Design review of a minibinder against an S-type phycobiliprotein lyase

The surface this binder covers is built mostly from beta strands and their connecting loops, with a mixture of hydrophobic, polar and charged side chains. It belongs to an S-type phycobiliprotein (PBP) lyase from unclassified Caudoviricetes. All structures and binding effects described here are computed, and none has been measured.

The target sequence, which may be one domain of the protein, is: MKPVEMTTEFTVSEGEFGNQFVVEWTGQTEGTMELTLVGSHLHRSRDYFGDGAHGSDIEMIDDDTMVLRTEYDGMRVREEIRLLESDSCRLRQTIGIDTKTGKVRLVGQYYEERTP

The starting design is a 74-residue minibinder: MKIEDLRRFLFDNWRSPPLVAKELDDDDDDDFEISKVVEIENLKGNEITLLVVVVVRTDDNDEPFDDVKLKIIK

A model of the two together, with the target as the first chain:
């Protein structure tokens, strides 16, 4: 594998309803996803995960820090996102823990730059 | 929660550097080579210091083991 810089661009557009929107991405992978926001719960289309509705609980720790909590494939995933540099960058940290064993199964850390 | 918050944090155009996410299991410690230690500090006054050991695994074969692997050292 070559660890090279990958640019994934996300495009957000309004969906069919006022609390719905569509996220599209391009880069090394391509796809689209429909999302629905109800209160602080972000519901995802189940087509990408096979059998069930997926949701993420959203919590604002402070004005610049958001936490997403998702359960996926026997794994509890916590993603923390911090806005930096006057919202021009974000630090995104992902930790997934196996719900049966309690061991860390997924780790990720991304420093991402907002693009025009 | 408002949609503007989601656009501010999540759903805008972002350039993502190389992914360093890895799914770990119990027995894959032997596959790691430590090649880089990366510290990421908050640059705007939020006091977060992360010590992340970035282990770039060079698999002998290409697919599917070309992913970057990480081991978190606390």
């Amino acid at each position: 594998m070559k660890p090279v810089e990958m640019t994934t661009e996300f495009t957000v557009s309004e969906g069919e309803f006022g609390n719905q929107f569509v996220v599209e991405w391009t880069g090394q992978t391509e796809g689209t996803m429909e999302l629905t926001l109800v209160g602080s719960h972000l519901h995802r289309s189940r087509d990408y995960f096979g059998d069930g509705a997926h949701g993420s609980d959203i919590e604002m720790i402070d004005d610049d820090t958001m936490v997403l909590r998702t359960e996926y494939d026997g794994m509890r995933v916590r993603e923390e996102i911090r806005l930096l540099e006057s919202d021009s960058c974000r630090l995104r940290q992902t930790i997934g823990i196996d719900t049966k064993t309690g061991k860390v199964r997924l780790v990720g850390q991304y420093y991402e730059e907002r693009t025009p | 929660m408002k949609i503007e918050d989601l656009r501010r944090f999540l759903f805008d155009n972002w350039r993502s550097p190389p992914l360093v996410a890895k799914e770990l299991d119990d027995d894959d410690d032997d596959d790691f080579e430590i090649s880089k230690v990366v510290e990421i500090e908050n640059l705007k006054g939020n006091e977060i210091t992360l010590l992340v050991v970035v282990v770039v695994r060079t698999d002998d074969n290409d697919e599917p083991f070309d992913d970057v692997k990480l081991k978190i050292i606390k």

Every replacement is made in the binder. Each variant is built from, and compared with, the best design so far, called the current lead.

The first variant combines R8L in the helix with W14S in the first strand, and the prediction is a setback. One replacement removes a positive charge and the other a large aromatic ring. Neither this variant nor the starting design can be placed reliably on the target, so contacts cannot explain the difference. The starting design remains the current lead.

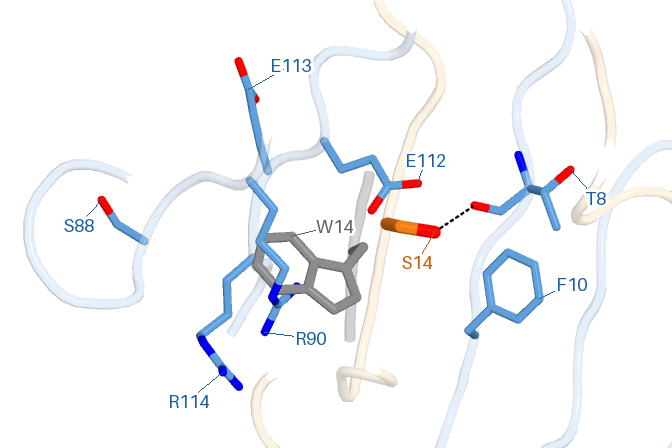
W14S is shown near target F10, R90, E112 and R114, with the old side chain in gray, the new one in orange and target residues in blue. These views use one predicted model apiece and draw its polar contacts as dashes; the description keeps to bonds found in a majority of the models.

For E23D in the first strand with L43F in a loop, the takeaway is that predicted binding holds steady. The acid becomes shorter and the hydrophobic side chain becomes aromatic, but the binder's position stays uncertain. Neither replacement is kept.

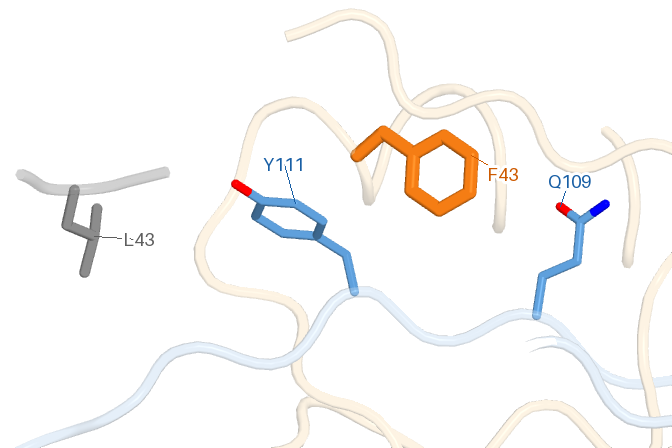
L43F is shown near target Q109 and Y111, with the old binder laid onto the new pose.

Modelling A21Q, in the first strand, suggests better binding to the target. The binder now takes a well-defined position, with its Q21 resting against target Y110. Glutamine reaches farther than alanine and may supply useful contact with the ring, although that alone hardly explains why the whole interface settles. A21Q is carried forward in the new lead.

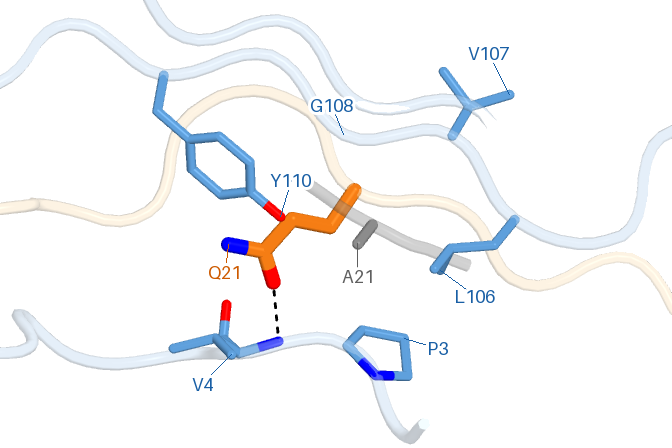
A21Q is shown with target V4, L106, V107 and Y110.

Swap in L43Q and the design is expected to bind much like the current lead. In this loop, leucine touches target E113 and T115 and makes a backbone hydrogen bond to E113. Glutamine keeps the E113 contacts and trades T115 for a hydrogen bond to the backbone of target R114, while contacts around target Q109 rearrange. The gains and losses appear to cancel, and leucine stays.

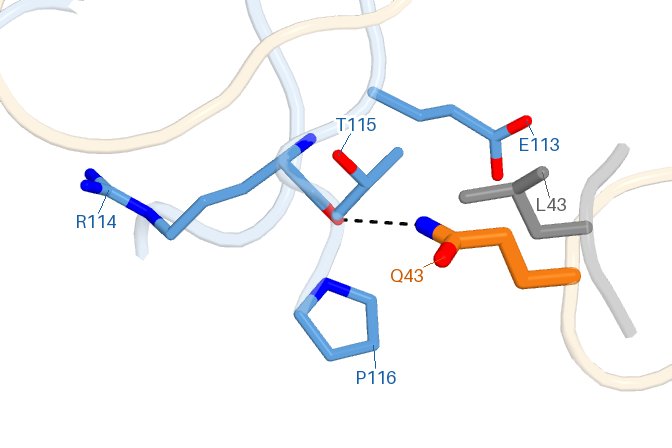
L43Q is shown beside target E113, R114, T115 and P116.

Predicted affinity following L6M in the helix and D27F in a loop decreases. Binder L6 sits in a hydrophobic patch of target F21, L37, I58 and M66, while binder D27 has no lasting partner. The variant has no dependable placement. Flexible methionine may fit the patch less well, or an exposed phenylalanine may disturb the loop. Both are dropped.

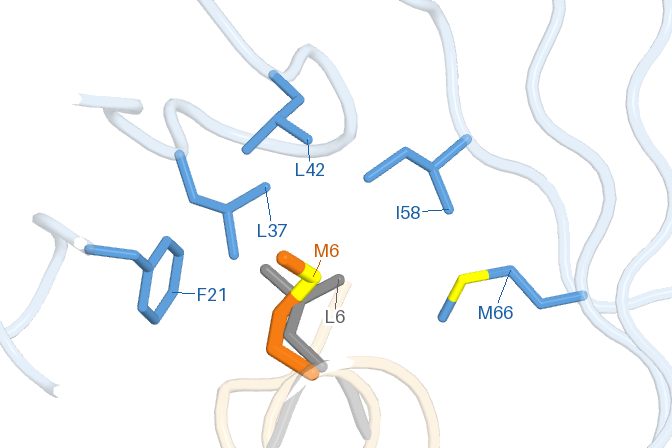
L6M is shown among target F21, L37, L42, I58 and M66.

In summary, N13S with V20T, both in the first strand, is a large predicted setback. Binder N13 hydrogen bonds to target T11, T115 and P116, and binder V20 lies against target Q109, pairing with it backbone to backbone. The variant no longer docks convincingly and is discarded. Serine's shorter reach or threonine's added polarity could be responsible.

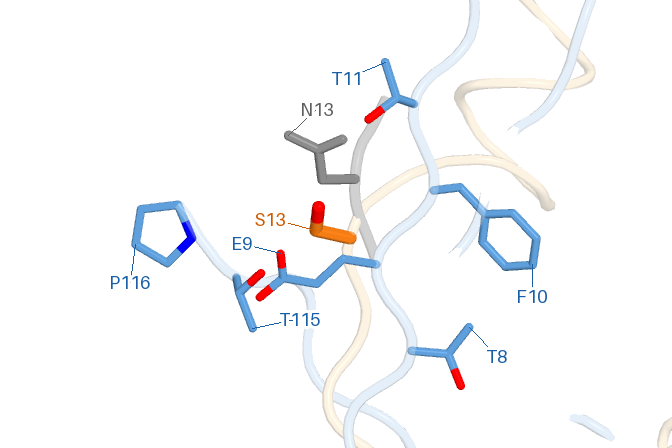
N13S is shown near target F10, T11, T115 and P116.

The takeaway for L24E in the first strand and L50M in the third is that modelled binding deteriorates sharply. Binder L24 contacts target V104 and R105 and pairs with the R105 backbone, while binder L50 leans on target Y111. No reliable complex forms with the replacements, and neither is kept. Putting a charge in place of hydrophobic packing is a plausible cause, though the methionine may contribute.

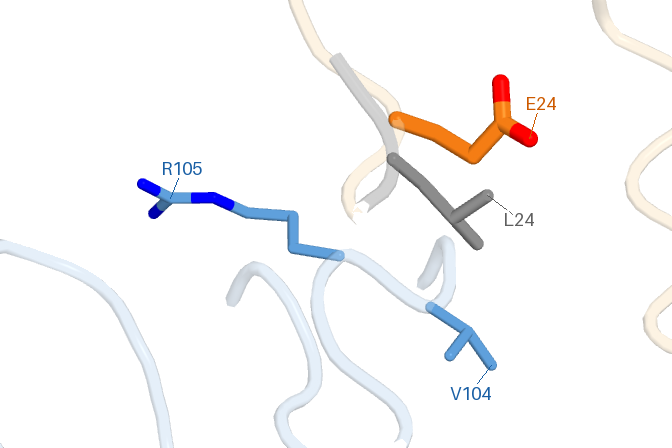
L24E is shown beside target V104 and R105.

Modelling R8W in the helix with S16N in the first strand suggests much poorer binding. Binder R8 forms salt bridges with target D64 and D87, hydrogen bonds to the D63 backbone and touches L83, while its own backbone bonds to target R114. Binder S16 pairs with target T8, lies against F10 and hydrogen bonds to E112. The variant loses its defined position and is set aside, perhaps because tryptophan cannot form salt bridges and asparagine crowds a small site.

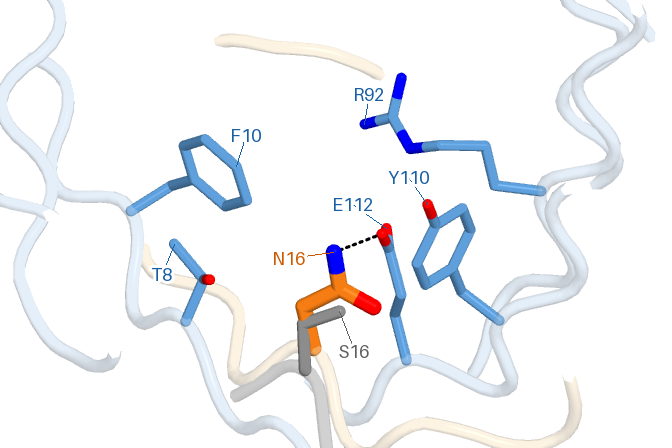
S16N is shown with target T8, F10, R92, Y110 and E112.

Swap in R8E, along with P64E in the fourth strand, and the design ends up a far weaker binder in the prediction. The first replacement puts a negative charge where arginine meets target D64 and D87, which probably repels them. The second removes a proline that rests on target I97. The binder's placement becomes uncertain, and the current lead stands.

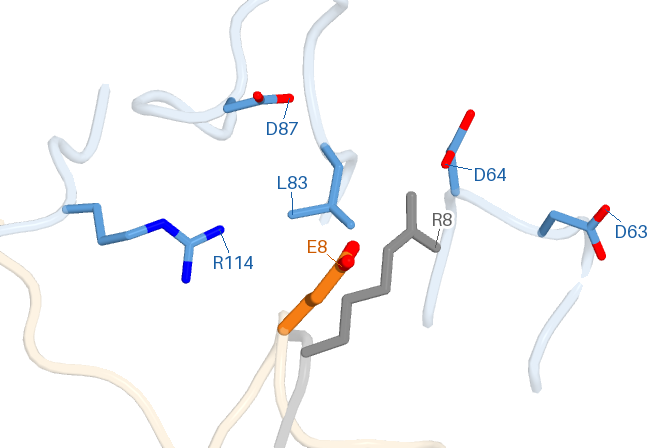
R8E is shown with target D63, D64, L83, D87 and R114.

Computed affinity following R8Q and the fourth-strand replacement F65L falls steeply. Glutamine can hydrogen bond but offers the target's aspartates no charge. Leucine lacks the broad ring that binder F65 lays against target R78, I95 and I97. Either loss could explain why no clear binding mode remains, and neither replacement is retained.

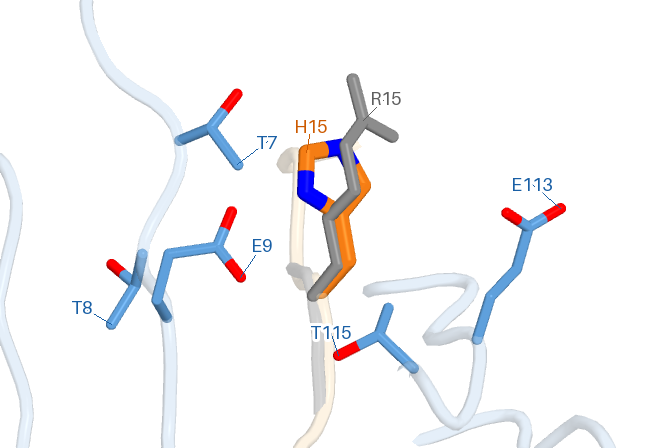

R15H is shown near target T7, E9, E113 and T115.Tried just before the R8Q variant, and on the same lead, R15H in the first strand with L70H in the fourth amounts to a predicted setback. Binder R15 lies along target T7 and E9 and pairs with the E113 backbone, while binder L70 touches target L91 and Q109. Histidine is shorter than arginine and more polar than leucine, so it may suit neither site. The placement is again uncertain, and both are dropped.



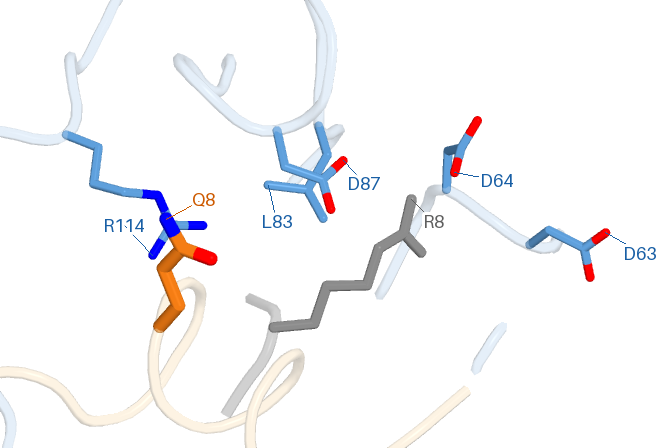
R8Q is shown near target D64, D87 and R114, with the variant laid onto the earlier design's pose.

For R8H with F65N, the takeaway is that predicted binding deteriorates greatly. Histidine is mostly uncharged and unlikely to span target D64 and D87, and asparagine is a poor substitute for a ring against target I95 and I97. The variant has no settled position and is not kept.

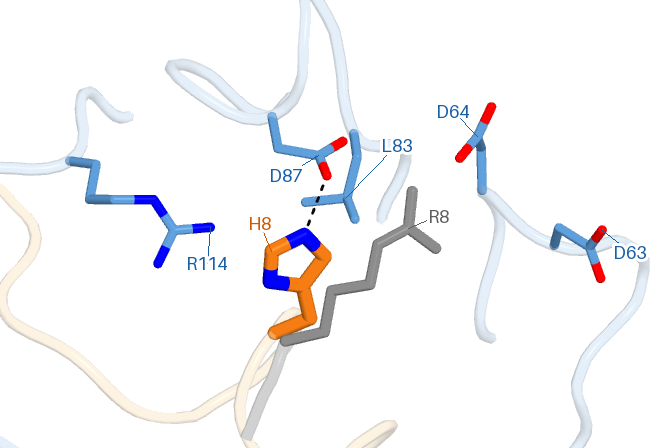
R8H is shown among target D63, D64, L83 and D87.

Modelling R8W alone suggests far poorer binding to the target. This single replacement is enough to lose the defined complex, so the earlier R8W result need not owe anything to S16N. Every variant lacking binder R8 fares worse, consistent with target D64 and D87 favoring a long, positively charged partner. Arginine stays.

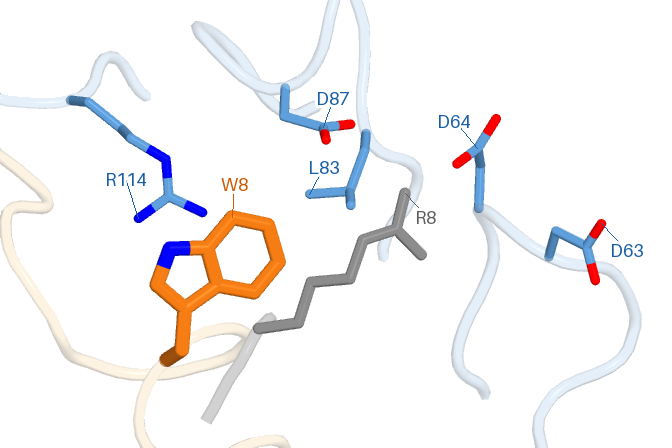
R8W is shown beside target D64, L83, D87 and R114.

Swap in L19R and Q21A, both in the first strand, and the result is expected to be a much weaker binder. Binder L19 lies across target Q109, Y110 and Y111, and binder Q21 also touches Y110. The variant cannot be placed reliably and is discarded. Restoring alanine undoes the earlier gain and may be sufficient, so the cost of the arginine is unknown.

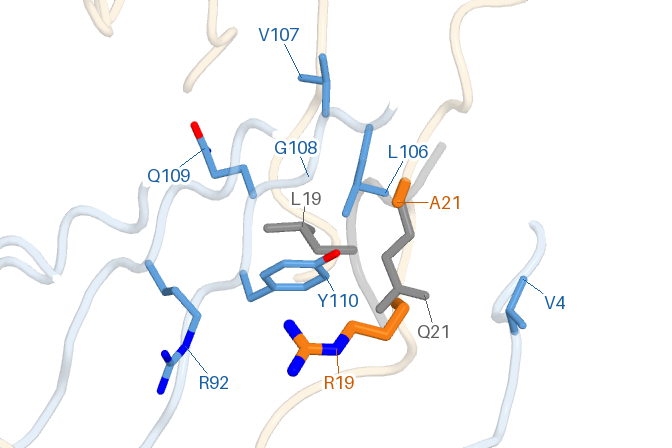
Q21A and L19R are shown near target V107, G108, Q109 and Y110.

Predicted affinity following R7Y in the helix and V54D in the third strand decreases. Tyrosine exchanges a salt bridge with target E14 for packing against F21. Aspartate gives up valine's contacts with target V107 and Q109 and finds no steady partner. The binder shifts, gaining contacts with target F10, L35 and L68, while its M1 leaves target S40 and its L6 leaves target L37 and M66. The new contacts apparently do not repay the losses, and the lead is unchanged.

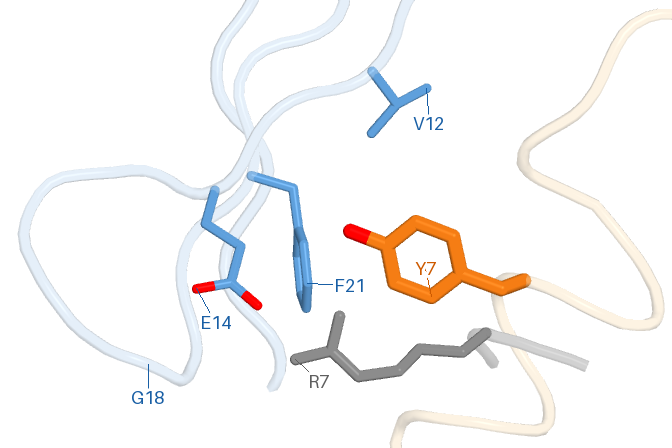
R7Y is shown with target V12, E14, G18 and F21.

In summary, F11Q in the loop after the helix, with T58Y in the third strand, is a predicted improvement. Glutamine surrenders phenylalanine's packing against target V12, S13, E14 and F21 but keeps the backbone hydrogen bond to R114. Where threonine has no lasting contact, tyrosine reaches target K103 and hydrogen bonds to the V104 backbone. Binder R7 also gains target F21, while binder D5 and I72 lose target M60 and L91, respectively. Tyrosine's reach is a plausible source of the gain, but neither replacement is tested alone. Both enter the current lead.

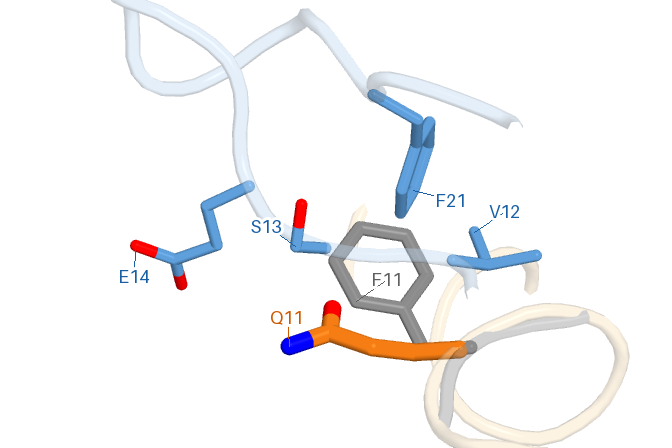
F11Q is shown beside target V12, S13, E14 and F21.

The takeaway for N13K with P17V, both in the first strand, is that computed binding improves. Lysine loses asparagine's hydrogen bonds to target T11 and P116, but lies against T11 and T115 and keeps the T115 backbone pairing. Valine exchanges proline's contact with target T7 for a backbone hydrogen bond with Y111. Proline has no amide hydrogen to donate, so replacing it may complete the strand pairing, though lysine could share the credit. Both are carried forward, despite some lost packing between binder D12 and target R114 and between binder W14 and target F10.

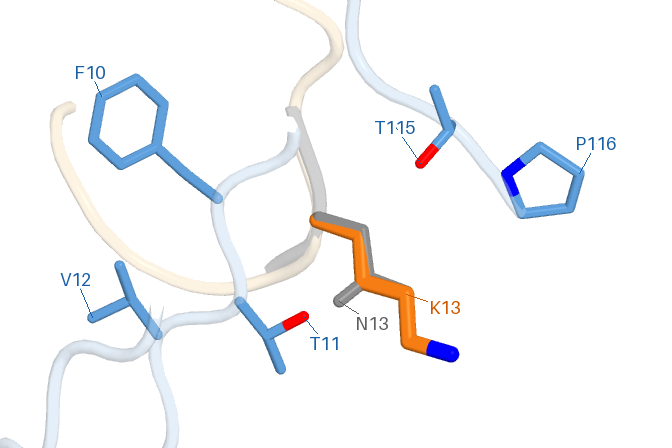
N13K is shown with target F10, T11, V12, T115 and P116.

Modelling Q21E in the first strand with I72E in the fourth suggests poorer binding. In the current lead, binder Q21 touches target Y110 and hydrogen bonds to Q28. Glutamate stays against Y110 and bonds to it instead. At binder position 72, glutamate loses isoleucine's contact with target L84, and nearby binder L70 loses its backbone bond to target Q93 and its packing against Q109. A loosened fourth strand may outweigh the packing gained by binder V17, L19 and V52. Neither replacement is kept.

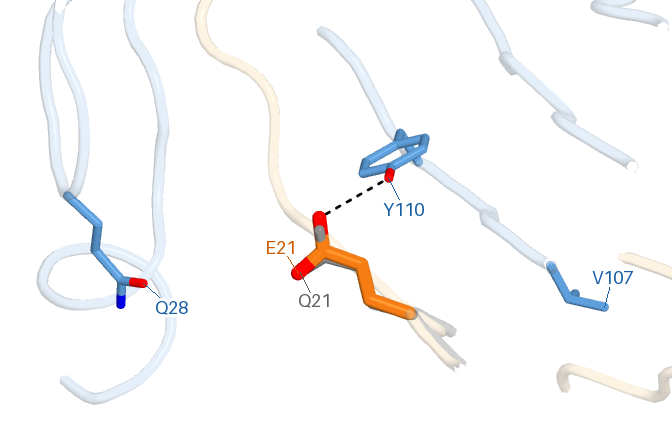
Q21E is shown with target Q28, V107 and Y110.

The best design overall carries F11Q, N13K, P17V, A21Q and T58Y. It is predicted to bind far better than the starting design, through a confidently modelled interface.

Its sequence is: MKIEDLRRFLQDKWRSVPLVQKELDDDDDDDFEISKVVEIENLKGNEITLLVVVVVRYDDNDEPFDDVKLKIIK

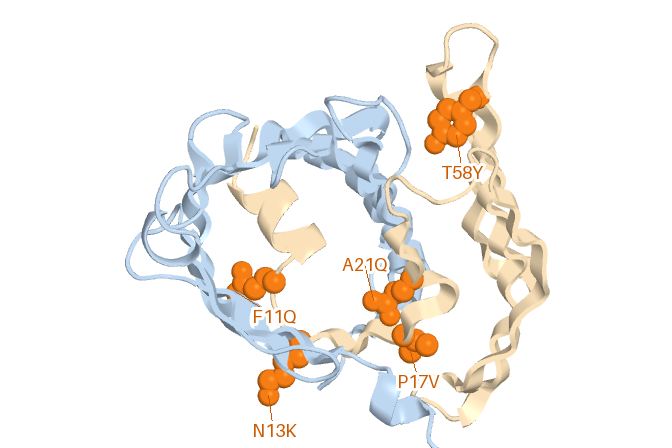
The whole final complex is shown with the target in pale blue, the binder in pale orange and the side chains that differ from the start as orange spheres.

The predictions favor a binder whose long first strand pairs with the target's backbone from R105 to T115, and also at target T8 and F10. Along that strand, the preferred binder has lysine at 13, a large aromatic at 14, a small hydrogen-bonding residue at 16, valine in place of proline at 17, and hydrophobic side chains at 19, 20 and 24. Glutamine at 21, next to target Y110 and Q28, is the only gain traced to a single replacement.

In the binder's helix, the predictions most clearly favor arginine at 8, facing target D64 and D87. Binder I3, L6 and F9 cover the hydrophobic surface around target F21, L37 and M66, and binder R7 pairs with target E14. In the later strands, the favored pattern is hydrophobic side chains at binder positions 50, 54, 70 and 72, with tyrosine at 58 reaching the target's K103 and V104 loop. Binder loop positions 11 and 43 both accommodate glutamine.

The predictions argue against removing the positive charge at binder position 8, returning to alanine at 21, or putting acids at the packing positions 24, 54 and 72. That last caution rests on paired replacements, so it is less certain for any one position.